# Nanobody substitutions against a DUF3892 domain

The nanobody in this study covers one face of a helix, and the edge of a neighboring strand, on a DUF3892 domain-containing protein from Microbacteriaceae. The target sequence may represent only one domain of that protein.

Target: MADYAVTGVTKDDDGDIVEVCGPWGKVSLVTAVQLLRIGSTFYVPLKNNRRADITEVRGTNRPYLRTNWDGTTKNNLEELDPC

Starting nanobody (VHH): QVQLQESGGGLVMTGGSLRLSCAVSGRTSSVHTVAWFRQAPGKEREFVSGMILVGENTYSADSVKDRFTISRDKTKNTVYLQMNSLKPEDTAVYYCAAVGLSEDLDLYDPNDYDYWGQGTQVTVSS

The two are predicted to dock like this:
Amino acid sequence: MADYAVTGVTKDDDGDIVEVCGPWGKVSLVTAVQLLRIGSTFYVPLKNNRRADITEVRGTNRPYLRTNWDGTTKNNLEELDPC
Amino acid sequence: QVQLQESGGGLVMTGGSLRLSCAVSGRTSSVHTVAWFRQAPGKEREFVSGMILVGENTYSADSVKDRFTISRDKTKNTVYLQMNSLKPEDTAVYYCAAVGLSEDLDLYDPNDYDYWGQGTQVTVSS
């Protein structure tokens, strides 16, 4: 299974993430969710060789992605540069 | 819209190997995932191995993951299933199936796949 470093996101007009990207390229949110479901992993690289793992959250209308708790209330994914 | 054609089935002795091919044609750009399923007589169709085509990310049933490998030749729009160390319980009709990108798919569930080949028989003898 692949382990994807996420360094950027694309947001729609409502501010919702619709793509994620990194050195490996980019994929839509729906594809990223399917990759998570088959056992691939995504993460946001942090300082000092740490990482924030990305998980699927199943919403009312569609799934979305969040980083795991890293000792802060920050969603590391929302702070990334645009793809 | 999408057509699938399996090939490579046949008779093989226990411990042997076969490689199945699934040629994908038609609107191939609409295909997100290709997977192999199998059905033994009197049993339901079961998941074997699959690939999300973006990044060629693979997943397999636990019973075959150490013996079967799924791969792709993008230039030929063909997906392969390499089956090694075959056992009599691997005897089944093997089907290639495909599905496009959609929310809430269960990629392990044959009922969520929209396109199917006609199947190729694999028989493993003692």

Residues are numbered sequentially along each chain, not by an antibody scheme. Target Val30, Thr31, Gln34, Leu35 and Ile38 line the helix, and Tyr4 lies in the strand. All three complementarity-determining regions (CDRs) of the binder reach this surface.

Every effect comes from comparing modelled complexes, so structures and outcomes alike are computed rather than measured. Each design is built on and compared with the baseline, the best sequence up to that point. Substitutions are always in the binder.

## 1. Tyr59Gln/Tyr108Phe

Tyr59 in CDR2 rests against target Ile38, while Tyr108 in CDR3 only grazes Arg37 and Ile38. Changing both is computed to be strongly unfavorable, and the starting sequence remains the baseline. The binder has no reliable placement. Losing either the ring at 59 or the hydroxyl at 108 could be responsible.

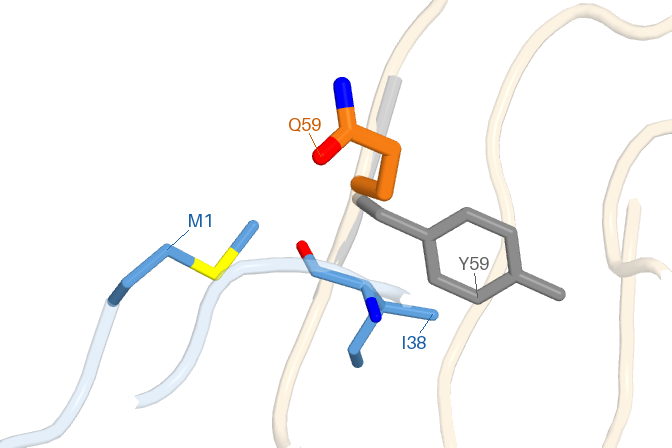
Tyr59Gln is overlaid on the baseline pose near target Met1 and Ile38, with the old side chain gray, the new one orange and target residues blue. The close-ups each come from a single predicted structure, whose polar contacts are dashed; the discussion ignores those that don't recur across predictions.

## 2. Leu53Trp/Asn57Ala

Both positions are in CDR2. Leu53 makes no consistent target contact, whereas Asn57 hydrogen-bonds to target Tyr4 and lies against Leu35. The pair gives a predicted loss and is dropped. The modelled binding mode is uncertain. Alanine has no side-chain group to bond with Tyr4, although the added bulk of tryptophan may also matter.

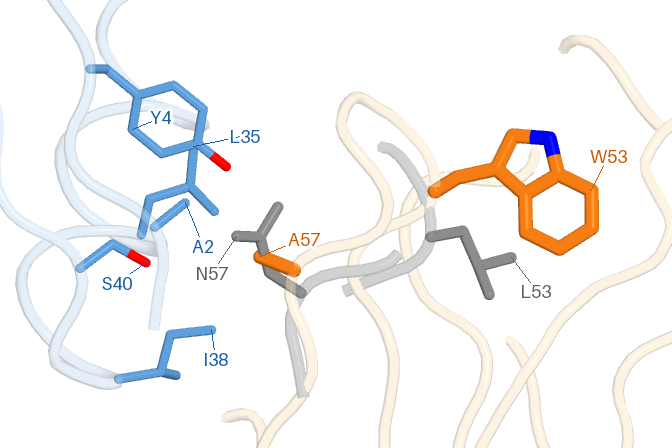
Leu53Trp/Asn57Ala is shown with target Tyr4, Leu35, Ile38 and Ser40.

## 3. Tyr108Pro

Proline replaces the CDR3 tyrosine that brushes target Arg37 and Ile38. A large predicted loss follows, so tyrosine stays. The complex is no longer well defined. Proline removes the aromatic ring and restricts the backbone, either of which could disturb the loop despite the lightness of the original contact.

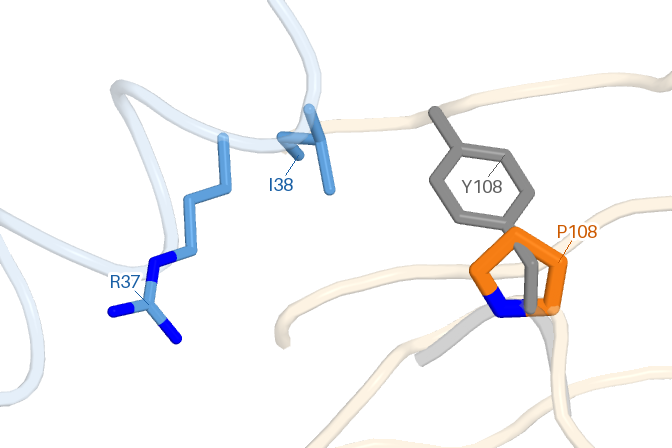
Tyr108Pro is superimposed on the baseline pose beside target Arg37 and Ile38.

## 4. Asn57Glu

This design puts a longer, acidic side chain in place of Asn57, the partner of target Tyr4 and Leu35. The computed effect is essentially neutral, and the baseline is unchanged. Glu57 keeps both the hydrogen bond to Tyr4 and the contact with Leu35. The site appears to tolerate negative charge, plausibly because a carboxylate can accept a hydrogen bond from the tyrosine hydroxyl.

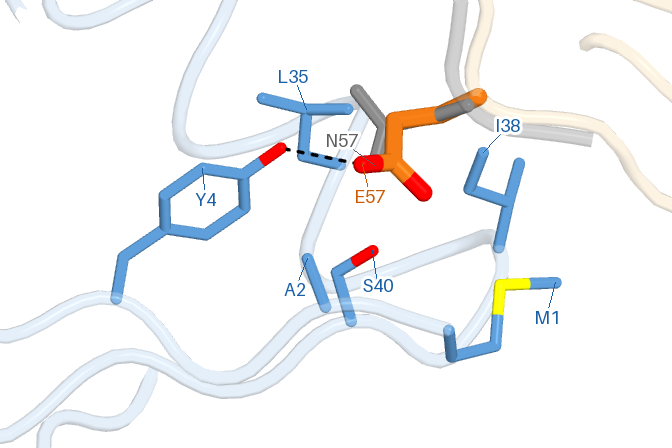
Asn57Glu is shown with target Tyr4, Leu35, Ser40 and nearby residues.

## 5. Tyr59Gly

Glycine removes the entire side chain that CDR2 Tyr59 lays against target Ile38. The substitution is computed to be highly unfavorable and is not kept. No dependable pose emerges. The likely cost is lost cover for the hydrophobic isoleucine, perhaps compounded by a more flexible backbone.

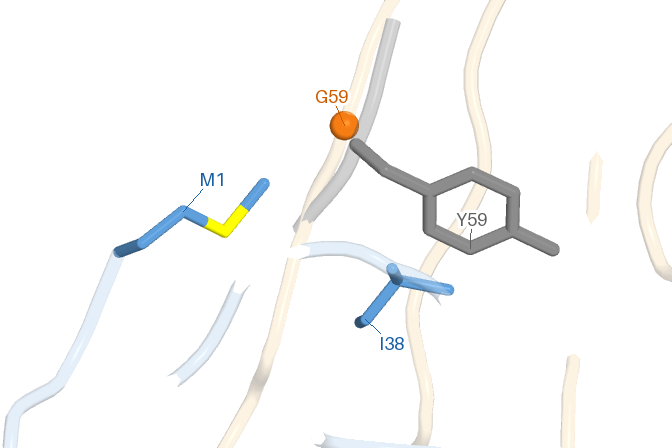
Tyr59Gly is placed on the baseline pose near target Met1 and Ile38.

## 6. Tyr108Ile

Tyr108, at the fringe of target Arg37 and Ile38, becomes a branched aliphatic residue. The result is a large predicted loss, leaving the baseline as it is. The binder's position is unresolved. Hydrophobicity alone seems insufficient here, and the failure of both isoleucine and proline suggests a need for a broad, flat ring.

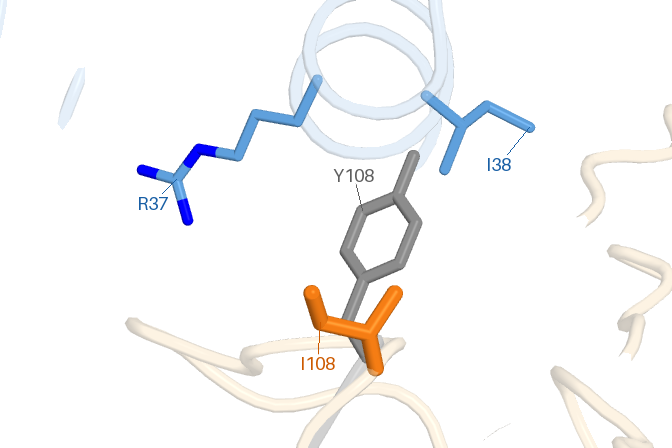
Tyr108Ile is overlaid on the baseline pose next to target Arg37 and Ile38.

## 7. His32Phe

His32 in CDR1 hydrogen-bonds to target Thr31 and leans on Gln34. Replacing it with phenylalanine is computed to be favorable, and this design becomes the baseline.

Phe32 gives up the hydrogen bond but sits against both Thr31 and Gln34. Although these residues are polar, the threonine methyl and glutamine methylenes offer nonpolar surface. A phenyl ring may cover that surface well while costing less to remove from water than histidine.

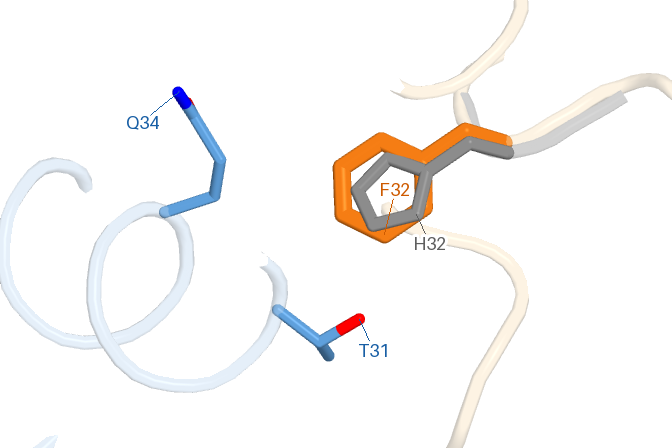
His32Phe is shown with target Thr31 and Gln34.

## 8. Leu107Met

Leu107 in CDR3 contacts target Gln34, and methionine offers a similarly sized but unbranched replacement. The design incurs a large predicted loss and is set aside. It yields no trustworthy binding geometry. Leucine's shape may help organize the loop, but the contacts do not explain so large an effect.

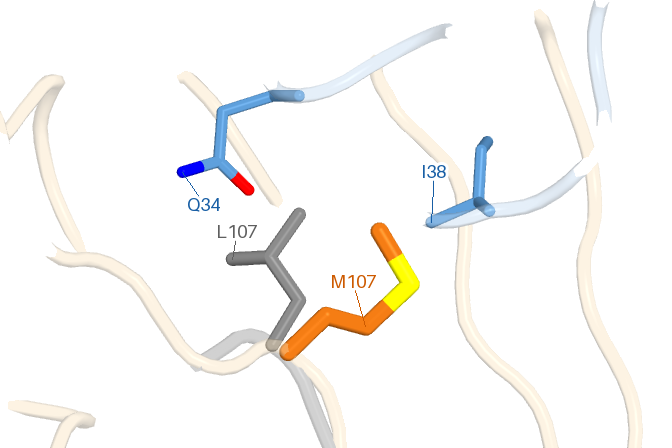
Leu107Met is superimposed on the baseline pose near target Gln34 and Ile38.

## 9. Leu101Thr

Leu101 in CDR3 meets target Val30 at one end of the helix. Threonine here is computed to be strongly unfavorable, so leucine is retained. The docking becomes uncertain. A shorter, more polar side chain probably cannot reproduce the hydrophobic contact between leucine and valine.

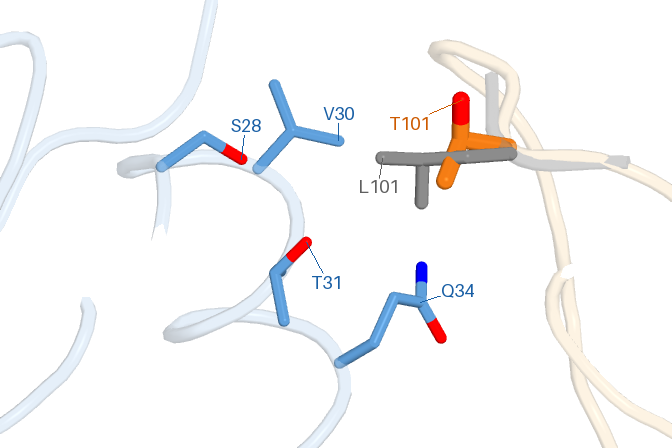
Leu101Thr is placed on the baseline pose with target Ser28, Val30, Thr31 and Gln34.

## 10. Asn57Asp/Tyr108Trp

In the current baseline, Asn57 hydrogen-bonds to target Tyr4 and Ser40 and touches Leu35, while Tyr108 rests on Ile38. The double substitution produces a predicted gain, and both changes join Phe32 in the baseline.

Asp57 preserves the hydrogen bonds and the Leu35 contact, and also presses against Tyr4. Trp108 extends across both Arg37 and Ile38. Aspartate offers a charged acceptor with the reach of asparagine, while the larger indole ring suits the long arginine side chain and the neighboring isoleucine. Either or both could account for the gain, as neither is tested alone.

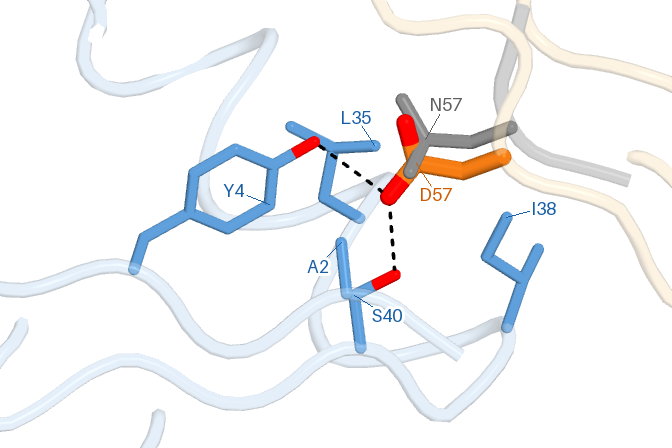
The Asn57Asp substitution is shown with target Tyr4, Leu35, Ile38 and Ser40.

## 11. Tyr59Leu

Leucine provides an aliphatic alternative to the Tyr59 ring that lies on target Ile38. The predicted loss is large, and Tyr59 remains. The binder cannot be placed with confidence. Together with the glycine result, this suggests that the position depends on tyrosine's shape, reach or hydroxyl, beyond simple hydrophobicity.

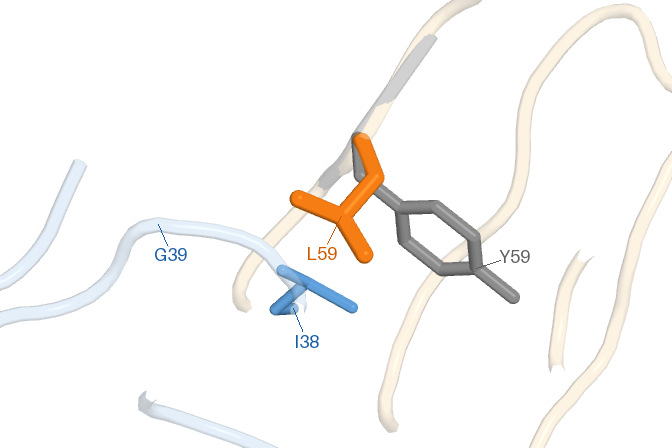
Tyr59Leu is overlaid on the baseline pose beside target Ile38 and Gly39.

## 12. Tyr59Gln/Leu107Glu

Polar side chains replace Tyr59, which contacts target Ile38, and Leu107, which contacts Gln34. This combination is computed to be highly unfavorable and is discarded. No well-defined complex results. Both changes reduce nonpolar surface facing the helix, and both positions have already proved sensitive, so the loss cannot be assigned to just one.

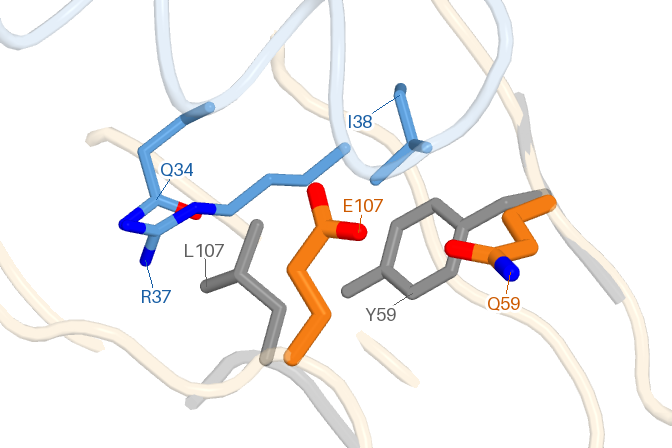
Tyr59Gln/Leu107Glu is superimposed on the baseline pose with target Gln34, Arg37 and Ile38.

## 13. Ile52Phe/Asp57Glu

Ile52 in CDR2 nestles among target Gln34, Leu35 and Ile38. Asp57 hydrogen-bonds to Tyr4 and Ser40 and touches Leu35. Enlarging both brings a large predicted loss, and neither change is kept.

The pose is unreliable. Crowding by Phe52 at the center of the interface is a plausible cause, since glutamate at 57 is tolerated in design 4. That design has a different background, however, so glutamate may contribute here.

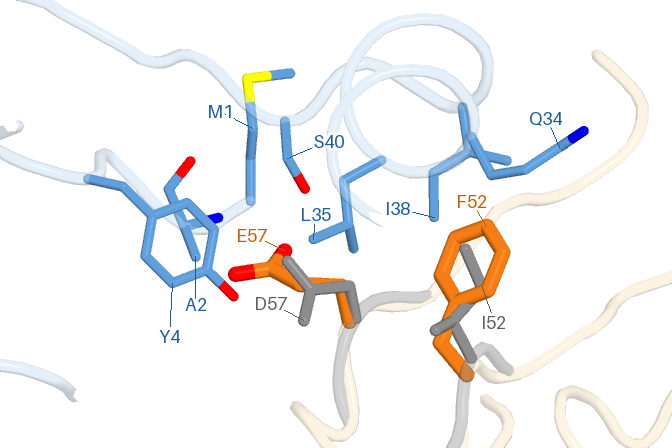
Ile52Phe/Asp57Glu is placed on the baseline pose with target Tyr4, Gln34, Leu35, Ile38 and Ser40.

## 14. Phe32Ile

Isoleucine replaces the CDR1 ring that covers target Thr31 and Gln34. The change is computed to be strongly unfavorable, and the baseline keeps Phe32. Ile32 has no persistent target contact, and a new contact between binder Val54 and target Val27 does not compensate. The shorter, branched side chain probably fails to span the gap to the helix.

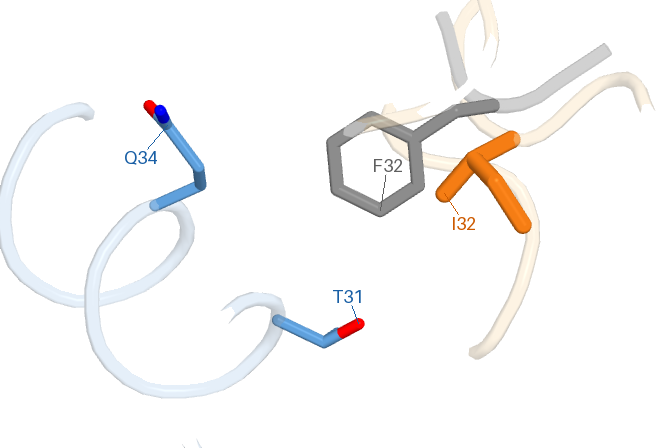
Phe32Ile is shown with target Thr31 and Gln34.

## 15. Phe32Tyr

This design adds a hydroxyl to the ring lying against target Thr31 and Gln34. A large predicted loss results, so phenylalanine stays. The modelled arrangement is uncertain. Because the smaller histidine can hydrogen-bond from this position, polarity alone is an unlikely explanation. There may instead be no room, or no bonding partner, for a hydroxyl at the ring's tip.

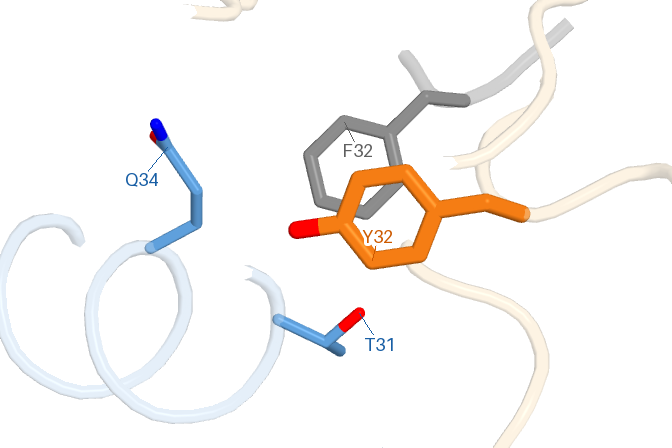
Phe32Tyr is shown beside target Thr31 and Gln34.

## 16. Phe32Val/Thr58Val

Valine replaces both Phe32, the partner of target Thr31 and Gln34, and CDR2 Thr58, which only skims Ile38. The pair is computed to be highly unfavorable and is not carried forward. The binder lacks a credible placement. Val32 would probably fall short of the helix, as Ile32 does, but the separate effect of Val58 is unknown.

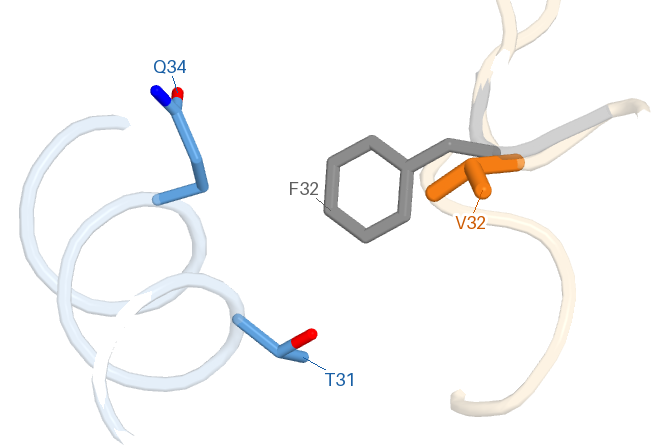
The Phe32Val substitution is overlaid on the baseline pose near target Thr31 and Gln34.

## 17. Leu105Tyr

Leu105 in CDR3 hydrogen-bonds to target Gln34 through its backbone. Introducing tyrosine causes a large predicted loss, and the baseline stands. The binding mode is poorly defined. Tyrosine has the same backbone groups, so any effect on that bond would be indirect, perhaps through a bulky ring shifting the loop.

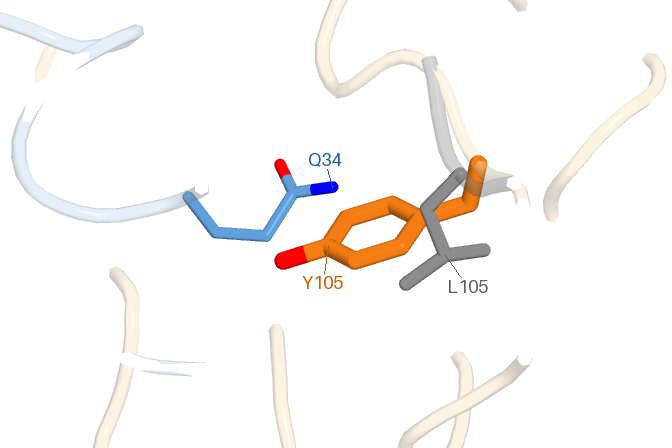
Leu105Tyr is superimposed on the baseline pose next to target Gln34.

## 18. Gly55Leu

Gly55 in CDR2 makes only glancing contact with target Tyr4. Giving it a leucine side chain is computed to be favorable, and the substitution enters the baseline.

Leu55 fits against target Tyr4, Trp24 and Val27, a hydrophobic patch beside the helix. Binder Asp57 also gains contacts with Met1 and Ile38, including a hydrogen bond to the Met1 backbone. The gain probably comes from burying nonpolar surface that glycine cannot reach, possibly helped by a closer seating of CDR2.

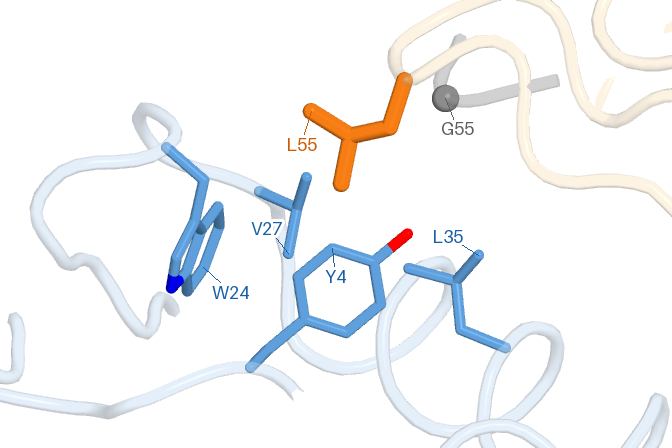
Gly55Leu is shown with target Tyr4, Trp24, Val27 and Leu35.

## Final design and target preferences

The best design overall carries His32Phe/Gly55Leu/Asn57Asp/Tyr108Trp. It shows a large predicted gain over the starting nanobody, and its interface is modelled with confidence.

Final nanobody: QVQLQESGGGLVMTGGSLRLSCAVSGRTSSVFTVAWFRQAPGKEREFVSGMILVLEDTYSADSVKDRFTISRDKTKNTVYLQMNSLKPEDTAVYYCAAVGLSEDLDLWDPNDYDYWGQGTQVTVSS

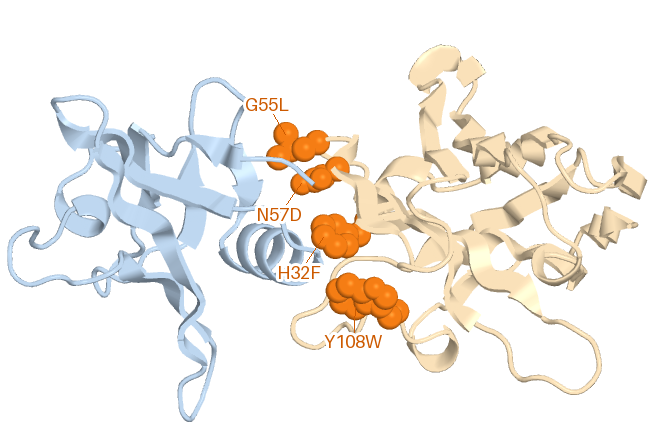
The final complex is shown with the target pale blue, the binder pale orange and side chains that differ from the start as orange spheres.

The predictions favor closely fitted, largely nonpolar cover along the target helix. Binder Phe32 covers Thr31 and Gln34, Ile52 sits among Gln34, Leu35 and Ile38, and Leu101 meets Val30, which Glu103 also touches. Large aromatic rings suit the other end of the helix, with Tyr59 on Ile38 and Trp108 across Arg37 and Ile38. Beside the helix, leucine at 55 suits the patch formed by target Tyr4, Trp24 and Val27.

Polar contacts complete the modelled interface. Position 57 appears to suit a hydrogen-bond acceptor, and aspartate there engages target Tyr4, Ser40 and the Met1 backbone, although its benefit is computed only together with Trp108. The binder backbone also bonds to Met1 at Thr58 and to Gln34 at Leu105.

The predictions argue against smaller, nonaromatic residues at 59 and 108, isoleucine or tyrosine at 32, threonine at 101, tyrosine at 105 and, less certainly, extra bulk at 52. They also favor keeping Leu107, even though it is not among the final design's main contacts. Across these sites, the target appears to select for side-chain shape as much as for hydrophobicity.